Engineer: The target is the type I restriction enzyme HsdR N-terminal domain-containing protein from a Calditrichota bacterium.

Target sequence: MPELSIPIYDFKFDTTSGKPRIFDRLRRKYVALTPEEWVRQNFVQYLVQVLDYPRGLMQIEASITVYNFSRRCDAVLFDRSLQPRMIIECKAPDVTLNERTFEQIAVYNAALKARYLTVTNGRTHYCCRIDYDNQTYKFLPAIPQYNDLEI

Starting binder sequence: MTEEEVEKLHEEMRKEIFKEMDKLKSKENKQAFLWKLLNFTLDFNEEAGKILEEKDPEKKQKMLEKLAKKVIKFEKELKKEIKEARKEEEKQ

Predicted complex (target, then binder):
């Protein structure tokens, strides 16, 4: 499995069917273990266990409907009104992340109007606070603790 | 025209605009064009939502065609603006 810059967490694996599968605790099922899924699973656990993101407000592979169009997101943190607060996009570790990659993802997810957007390949992380009204965004020095997220 | 075809036009437009933006040197220019694209995407999604709520099939079809034309027009105009900004950067 690829080496990541975040902690590696303990998971259940199923290797009996030829291609390995990993147990997703949020979706409560085994899913195919790919390099991208490895990043997603470990990154979500990092948010929950280290940064105190509440598991009950997080969803992996969320389909969010905006004006009856569905958007598929790798992971989402919702606010208590069940609106997206942070969109989390995960890439395989060998995918290069840069500001351009972040910008493409921000445009793709714009209709969700999430205040935070986080993009990771498990080695490099970008986290932005986005202000849609003033048309600005601010890269944060680190992914915030849950209690430090602005409402 | 179908809702899927209009969404595909929008997706292809975004890809083309990013391709043109990659040719810019100035961070300020890239950010300005990024926000124009983002604002169009917000307007597109709002209009698409109105189309999905429309119950009259004939009116719905006209709205889809109008939205598709907006995407095509926006792409043409924004590409022109990006190319002009790129030429201005080359003078410096």
């Amino acid at each position: 499995m690829p080496e990541l810059s975040i902690p590696i967490y303990d998971f259940k694996f199923d290797t009996t069917s030829g291609k390995p599968r990993i147990f997703d605790r949020l979706r409560r099922k085994y899913v195919a273990l790919t390099p991208e899924e490895w990043v997603r699973q470990n990154f979500v656990q990092y948010l929950v266990q280290v940064l105190d993101y509440p598991r009950g407000l997080m969803q992996i592979e969320a389909s969010i409907t905006v004006y009856n169009f569905s958007r598929r997101c790798d992971a989402v943190l919702f606010d208590r009104s069940l609106q997206p607060r942070m969109i989390i996009e995960c890439k395989a570790p060998d995918v290069t992340l840069n500001e351009r990659t972040f910008e493409q993802i921000a445009v793709y997810n714009a209709a969700l109007k999430a205040r935070y957007l986080t993009v990771t390949n498990g080695r490099t992380h970008y986290c932005c606070r986005i202000d849609y009204d003033n048309q600005t965004y601010k890269f944060l020095p680190a992914i915030p603790q849950y209690n430090d997220l602005e409402i | 025209m179908t809702e899927e075809e209009v969404e595909k036009l929008h997706e292809e437009m975004r890809k083309e605009i990013f391709k043109e933006m990659d040719k810019l040197k100035s961070k300020e220019n890239k950010q300005a064009f990024l926000w124009k694209l983002l604002n169009f995407t917000l307007d597109f999604n709002e209009e698409a939502g109105k189309i999905l709520e429309e119950k009259d099939p004939e009116k719905k079809q006209k709205m889809l065609e109008k939205l598709a034309k907006k995407v095509i027009k926006f792409e043409k105009e924004l590409k022109k603006e990006i190319k002009e900004a790129r030429k201005e950067e080359e003078k410096q």

Analyst: All structures and binding outcomes here are computed estimates, and none has been measured.

Engineer: Tell me if changing the binder's arginine 14 to asparagine compromises binding.

Analyst: No, predicted binding is intact, though no better, so the starting design remains the template. Arg14 lies against the target's Val107, which the shorter asparagine hardly reaches. The binder's Leu38 and Thr41 pick up that valine, which may compensate.

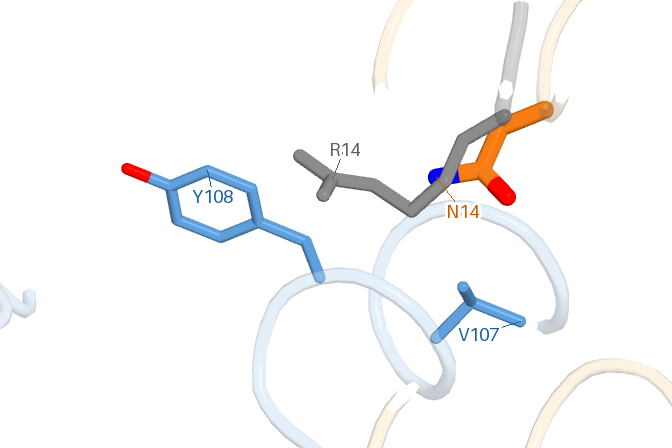
Arginine 14 to asparagine near the target's Val107 and Tyr108, with the old side chain gray, the new one orange and target residues blue. The close-ups each come from a single predicted structure, whose polar contacts are dashed; some don't hold up in repeat predictions, and the text doesn't count them.

Engineer: Is phenylalanine 18 to glutamine, with leucine 34 to tyrosine and glutamate 46 to phenylalanine, an upgrade?

Analyst: No, a predicted downgrade. In the template, Phe18 rests on the target's Glu103, Gln104 and Val107, Leu34 on its Glu103 and Tyr137, and Glu46 on its Tyr67. The variant has no reliable docked arrangement, so its contacts can't be read, and none of the three changes can be singled out.

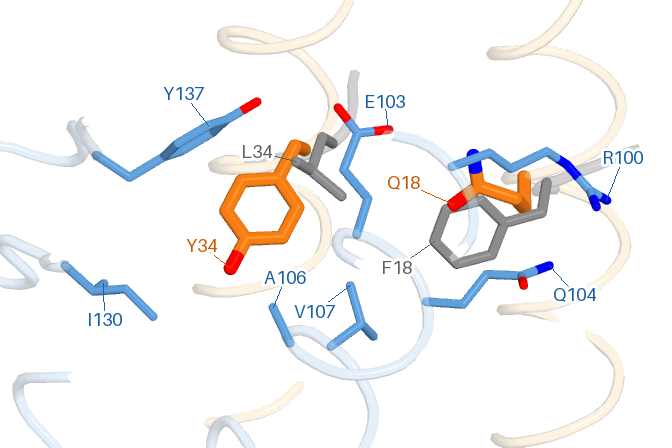
Leucine 34 to tyrosine and phenylalanine 18 to glutamine, with the target's Glu103, Gln104, Val107 and Tyr137.

Engineer: Gain, loss or no change from leucine 42 to isoleucine?

Analyst: A large predicted gain, and this becomes the template. Both side chains, on the binder's second helix, touch the target's Ala110 and Lys113. Elsewhere, the binder's Glu3 and Val6 meet the target's Phe69 and Thr41 meets its Val107, while polar links to its Arg71 disappear. Isoleucine branches closer to the backbone and may seat the helix differently, but the local contacts don't explain so large an effect.

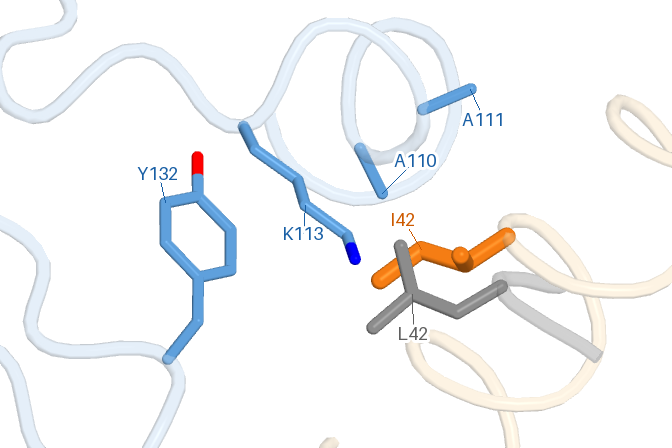
Leucine 42 to isoleucine beside the target's Ala110, Ala111, Lys113 and Tyr132.

Engineer: Would glutamate 3 to leucine, aspartate 22 to asparagine and leucine 64 to tyrosine likely compromise the binder's hold?

Analyst: Unlikely; the predicted hold stays about the same, and the template stands. Neutral Asn22 still touches the target's Arg100 but gives up the salt bridge. Positions 3 and 64 leave the target's Phe69, while the binder's Asn45 gains that ring and a hydrogen bond to the target's Arg71, perhaps balancing the losses.

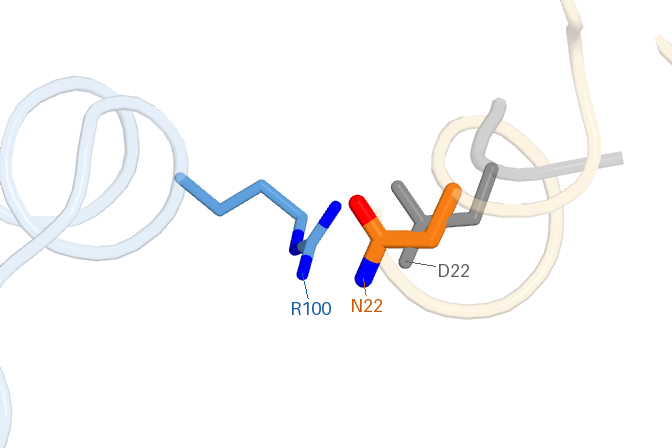
Aspartate 22 to asparagine beside the target's Arg100.

Engineer: Tell me if phenylalanine 18 to valine plus glycine 49 to alanine compromises binding.

Analyst: Yes, predicted binding is badly compromised, and no dependable placement emerges. Valine probably cannot cover the stretch of target helix that Phe18 spans. But Gly49, which only grazes the target's Tyr67, gains a methyl group too, so either change could matter.

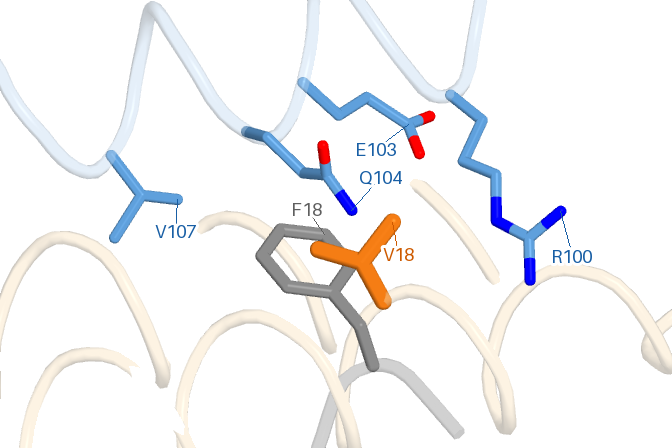
Phenylalanine 18 to valine, with the target's Arg100, Glu103, Gln104 and Val107.

Engineer: Is isoleucine 42 to asparagine an upgrade?

Analyst: No, a large downgrade in predicted binding. Asparagine keeps the target's Ala110 and hydrogen-bonds to the backbone of its Ala111, but loses its Lys113. The binder's first helix also sheds contacts with the target's Phe69 and Val107. A hydrogen bond seems a poor trade for nonpolar packing here.

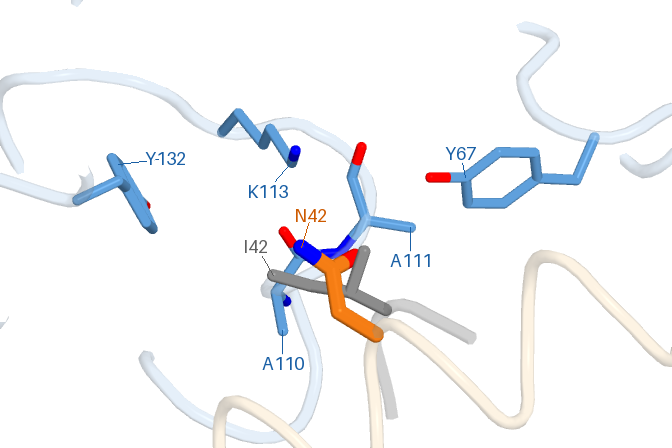
Isoleucine 42 to asparagine among the target's Tyr67, Ala110, Ala111 and Lys113.

Engineer: Gain, loss or no change from glutamate 3 to glycine, leucine 34 to isoleucine and leucine 67 to serine?

Analyst: A large predicted loss. Ile34 keeps the target's Glu103 but loses its Tyr137. Gly3 scarcely reaches the target's Phe69, and Ser67, on the binder's third helix, lets go of it. Thinner packing at both aromatic rings could be responsible, and glycine may also weaken the first helix.

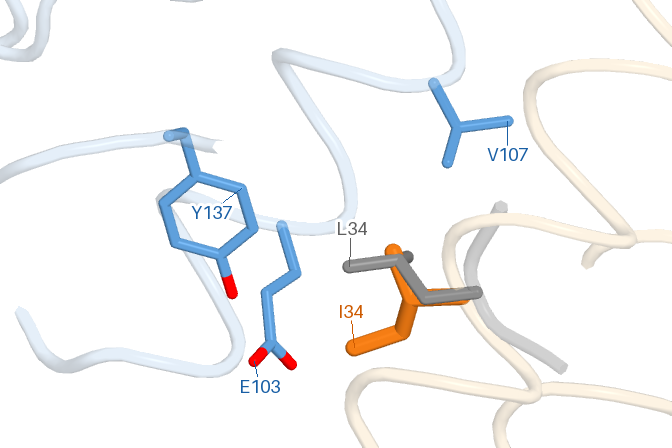
Leucine 34 to isoleucine, with the target's Glu103, Val107 and Tyr137.

Engineer: Would glutamate 3 to alanine, isoleucine 42 to methionine and glycine 49 to isoleucine likely compromise the hold?

Analyst: Yes, the predicted hold weakens sharply. Ala3 still touches the target's Phe69, and Met42 keeps its Ala110 and Lys113 while taking over its Tyr132 from the binder's Leu38. Ile49 finds no lasting partner. These contacts don't account for the drop; flexible methionine or added bulk at 49 might.

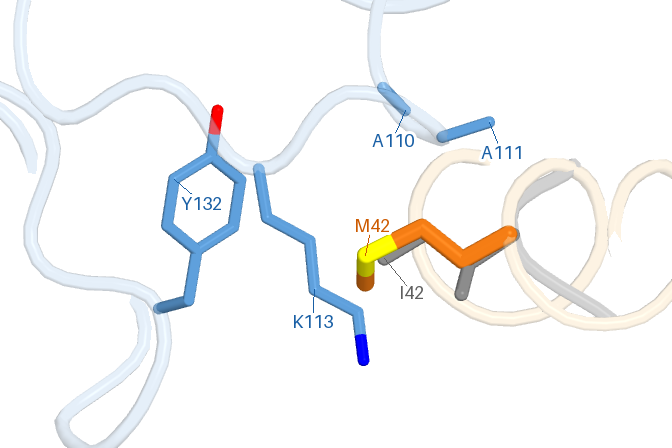
Isoleucine 42 to methionine beside the target's Ala110, Lys113 and Tyr132.

Engineer: Tell me if glutamate 3 to leucine, phenylalanine 18 to leucine and isoleucine 42 to leucine compromise binding.

Analyst: Yes, predicted binding suffers greatly, with no trustworthy pose to inspect. Leu3 appears in an earlier variant that holds level, so suspicion falls more on removing the ring at 18 and undoing the favorable change at 42.

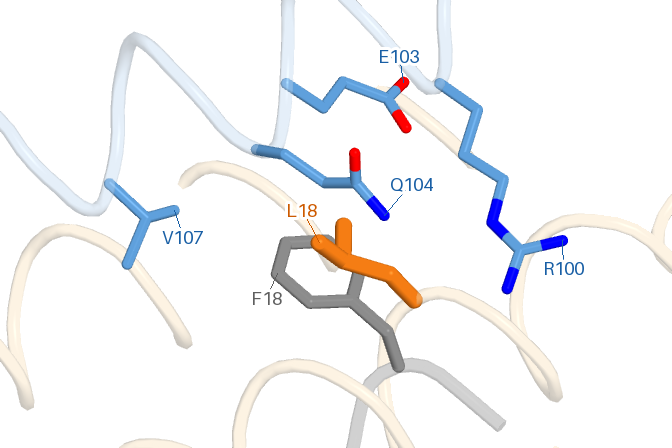
Phenylalanine 18 to leucine, with the target's Arg100, Glu103, Gln104 and Val107.

Engineer: Is leucine 64 to phenylalanine an upgrade?

Analyst: No, more of a predicted sidegrade, so it isn't kept. Leu64 touches the target's Phe69, whereas phenylalanine makes no persistent contact. The binder's Glu46 gains the target's Tyr67, and Glu53 hydrogen-bonds to its Asn68. This loop apparently accepts several arrangements.

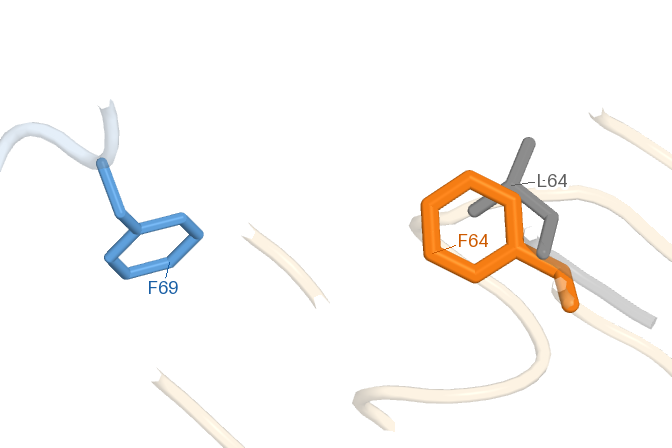
Leucine 64 to phenylalanine, with the target's Phe69.

Engineer: Gain, loss or no change from lysine 30 to arginine with leucine 38 to isoleucine?

Analyst: A predicted gain, and both enter the template. Lys30 has no steady partner, but Arg30 forms a salt bridge with the target's Glu103, despite sitting near its positively charged Arg100. Position 38 shifts from the target's Ala110 and Tyr132 onto its Val107, a natural nonpolar match for isoleucine. Either change could supply the benefit.

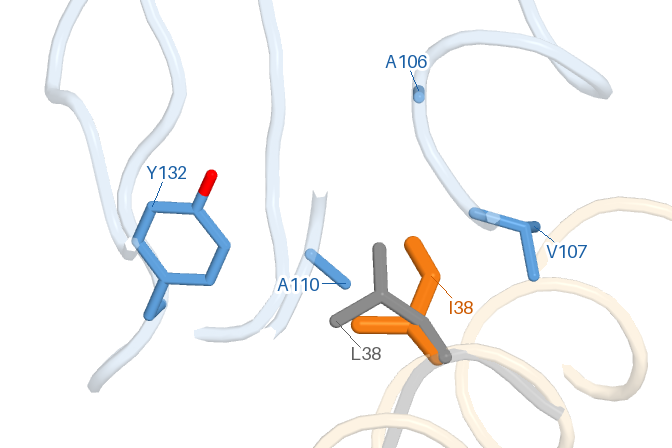
Leucine 38 to isoleucine among the target's Ala106, Val107, Ala110 and Tyr132.

Engineer: Would phenylalanine 18 to leucine, glutamine 31 to glutamate and isoleucine 38 to phenylalanine likely compromise the hold?

Analyst: Yes, the predicted hold is far weaker. Leu18 retains only the target's Gln104, losing its Glu103 and Val107. Glu31 stays on the target's Tyr137, and Phe38 adds its Ala106 alongside Val107. Reduced coverage at 18 is a plausible cause, though the new charge or bulk could contribute.

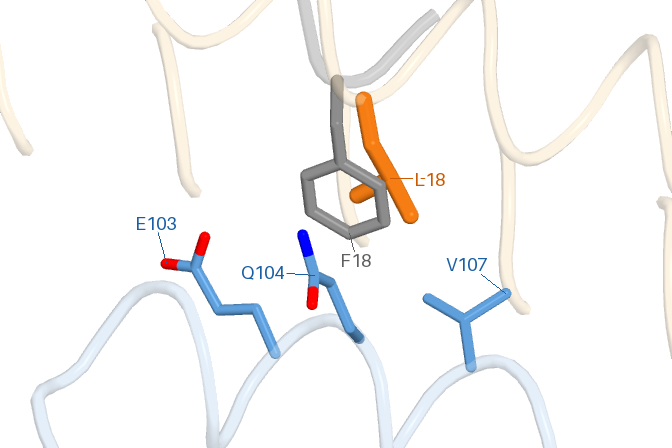
Phenylalanine 18 to leucine against the target's Glu103, Gln104 and Val107.

Engineer: Tell me if glutamate 7 to lysine, aspartate 22 to asparagine and asparagine 45 to serine compromise binding.

Analyst: They don't; they strengthen predicted binding, and all three join the template. Asn22 swaps the salt bridge with the target's Arg100 for hydrogen bonds, one involving backbone. The smaller Ser45 moves from the target's Asn68 and Ala111 to its Tyr67 and Phe69. Position 7 loses a marginal touch on that Phe69, and the binder's Gln31 gains a hydrogen bond to the target's Tyr137. Asn22 also features in a variant that holds level, so the credit belongs to the combination.

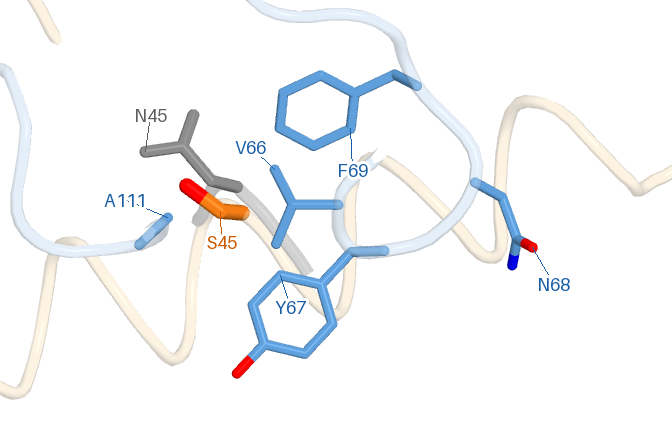
Asparagine 45 to serine near the target's Tyr67, Asn68, Phe69 and Ala111.

Engineer: Is lysine 27 to tyrosine, with leucine 37 to phenylalanine and glutamate 53 to aspartate, an upgrade?

Analyst: No, a steep predicted downgrade. Tyr27 replaces a salt bridge to the target's Glu99 with a hydrogen bond, and the shorter Asp53 loses the target's Asn68. Phe37 stays on the target's Val107, but the binder's Thr41 slips off it, and Asn22 loses part of its grip on the target's Arg100. Weaker polar anchoring at both ends may explain the result.

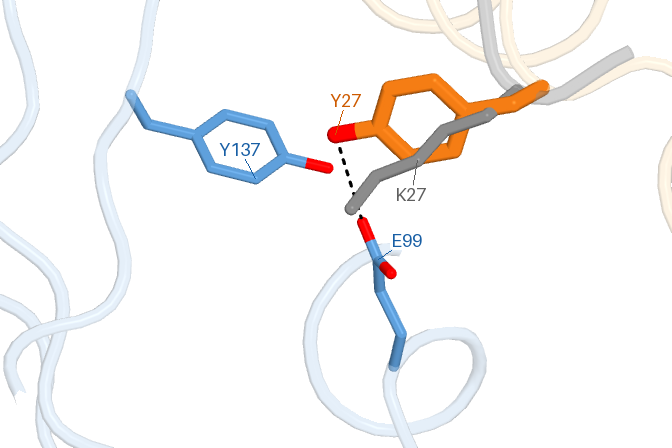
Lysine 27 to tyrosine, with the target's Glu99 and Tyr137.

Engineer: Gain, loss or no change from methionine 21 to lysine and leucine 34 to valine?

Analyst: Essentially no predicted change, so neither is kept. Met21 merely brushes the target's Arg100, while Lys21 forms a salt bridge with its Glu103. Val34 preserves leucine's contacts with the target's Glu103 and Tyr137. The binder's Asn22 and Arg30 lose some contact with the target's Arg100, possibly offsetting the new bridge.

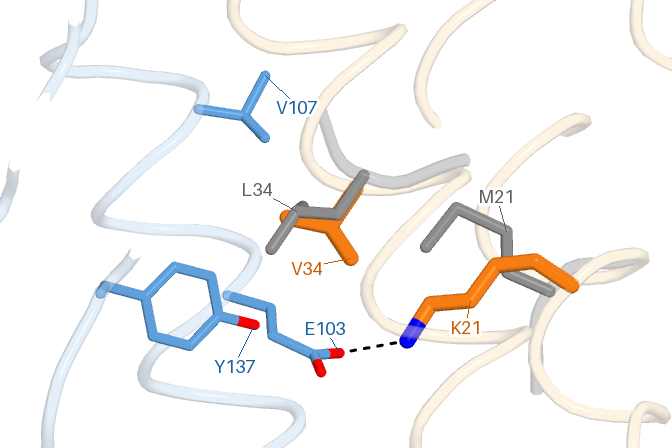
Leucine 34 to valine and methionine 21 to lysine, with the target's Glu103, Val107 and Tyr137.

Engineer: Would lysine 15 to glutamate, lysine 27 to arginine and leucine 34 to valine likely compromise the hold?

Analyst: Unlikely; the predicted hold is much the same, and the template stays. Position 15 has no stable target contact with either charge. Arg27 maintains the salt bridge to the target's Glu99, and Val34 again touches its Glu103 and Tyr137, so the chemistry at these sites is largely conserved.

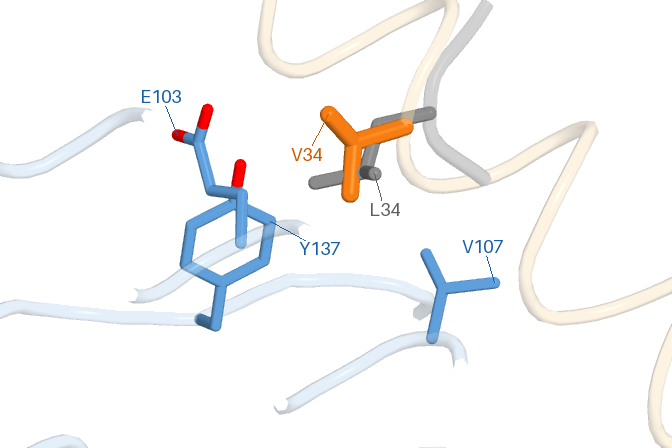
Leucine 34 to valine beside the target's Glu103, Val107 and Tyr137.

Engineer: Tell me if isoleucine 42 to leucine compromises binding.

Analyst: Yes, predicted binding is compromised. Leucine keeps the target's Ala110 and Lys113 but exchanges its Tyr67 for Ala111, and the binder's Gln31 loses its hydrogen bond to the target's Tyr137. These side chains are isomers, so the preference probably reflects shape.

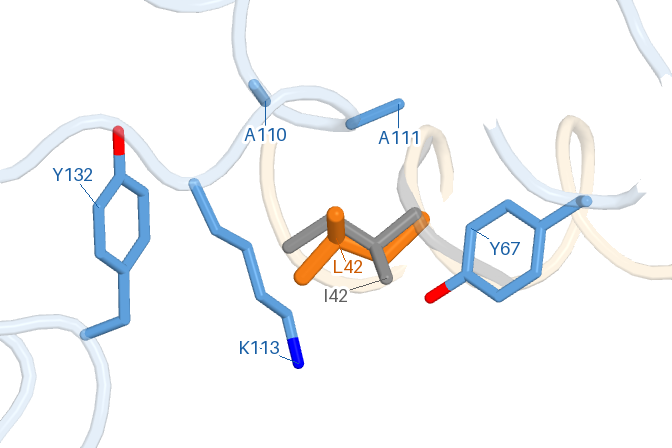
Isoleucine 42 to leucine among the target's Tyr67, Ala110, Ala111 and Lys113.

Engineer: Which design comes out best, and what does this target want from a binder?

Analyst: The best is the current template, carrying Lys7, Asn22, Arg30, Ile38, Ile42 and Ser45. It has a confidently modelled interface and far better predicted binding than the start.

Final binder sequence: MTEEEVKKLHEEMRKEIFKEMNKLKSKENRQAFLWKLINFTIDFSEEAGKILEEKDPEKKQKMLEKLAKKVIKFEKELKKEIKEARKEEEKQ

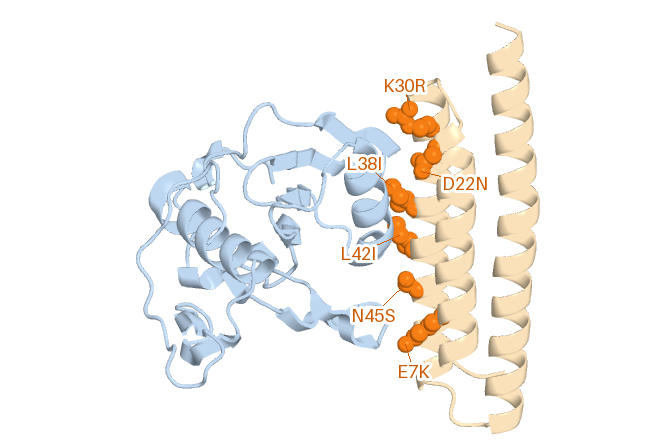
The whole final complex, with the target pale blue, the binder pale orange and side chains that differ from the start as orange spheres.

Analyst: The predictions favor a nonpolar center, with the binder's Phe18, Leu37 and Ile38 around the target's Val107, and Ile42 against its Tyr67, Ala110 and Lys113. Isoleucine at 42 has the clearest support, beating both leucine and asparagine in single changes. Leucine or valine suits position 34, while the binder's Trp35, never varied, covers the target's strands around Tyr137.

At the edges, the favored design has positive side chains at 27 and 30 facing the target's Glu99 and Glu103, Asn22 hydrogen-bonding to its Arg100, a small Ser45 by its Tyr67 and Phe69, and Glu53 reaching its Asn68. Support for these comes from combined changes.

The predictions argue against a polar residue at 42 and against replacing Phe18, since every variant lacking that ring fares worse, although always alongside other changes. Larger residues at 37, 38 and 49 deserve caution on similarly mixed evidence, and an extra salt bridge or hydrogen bond does not guarantee a predicted gain.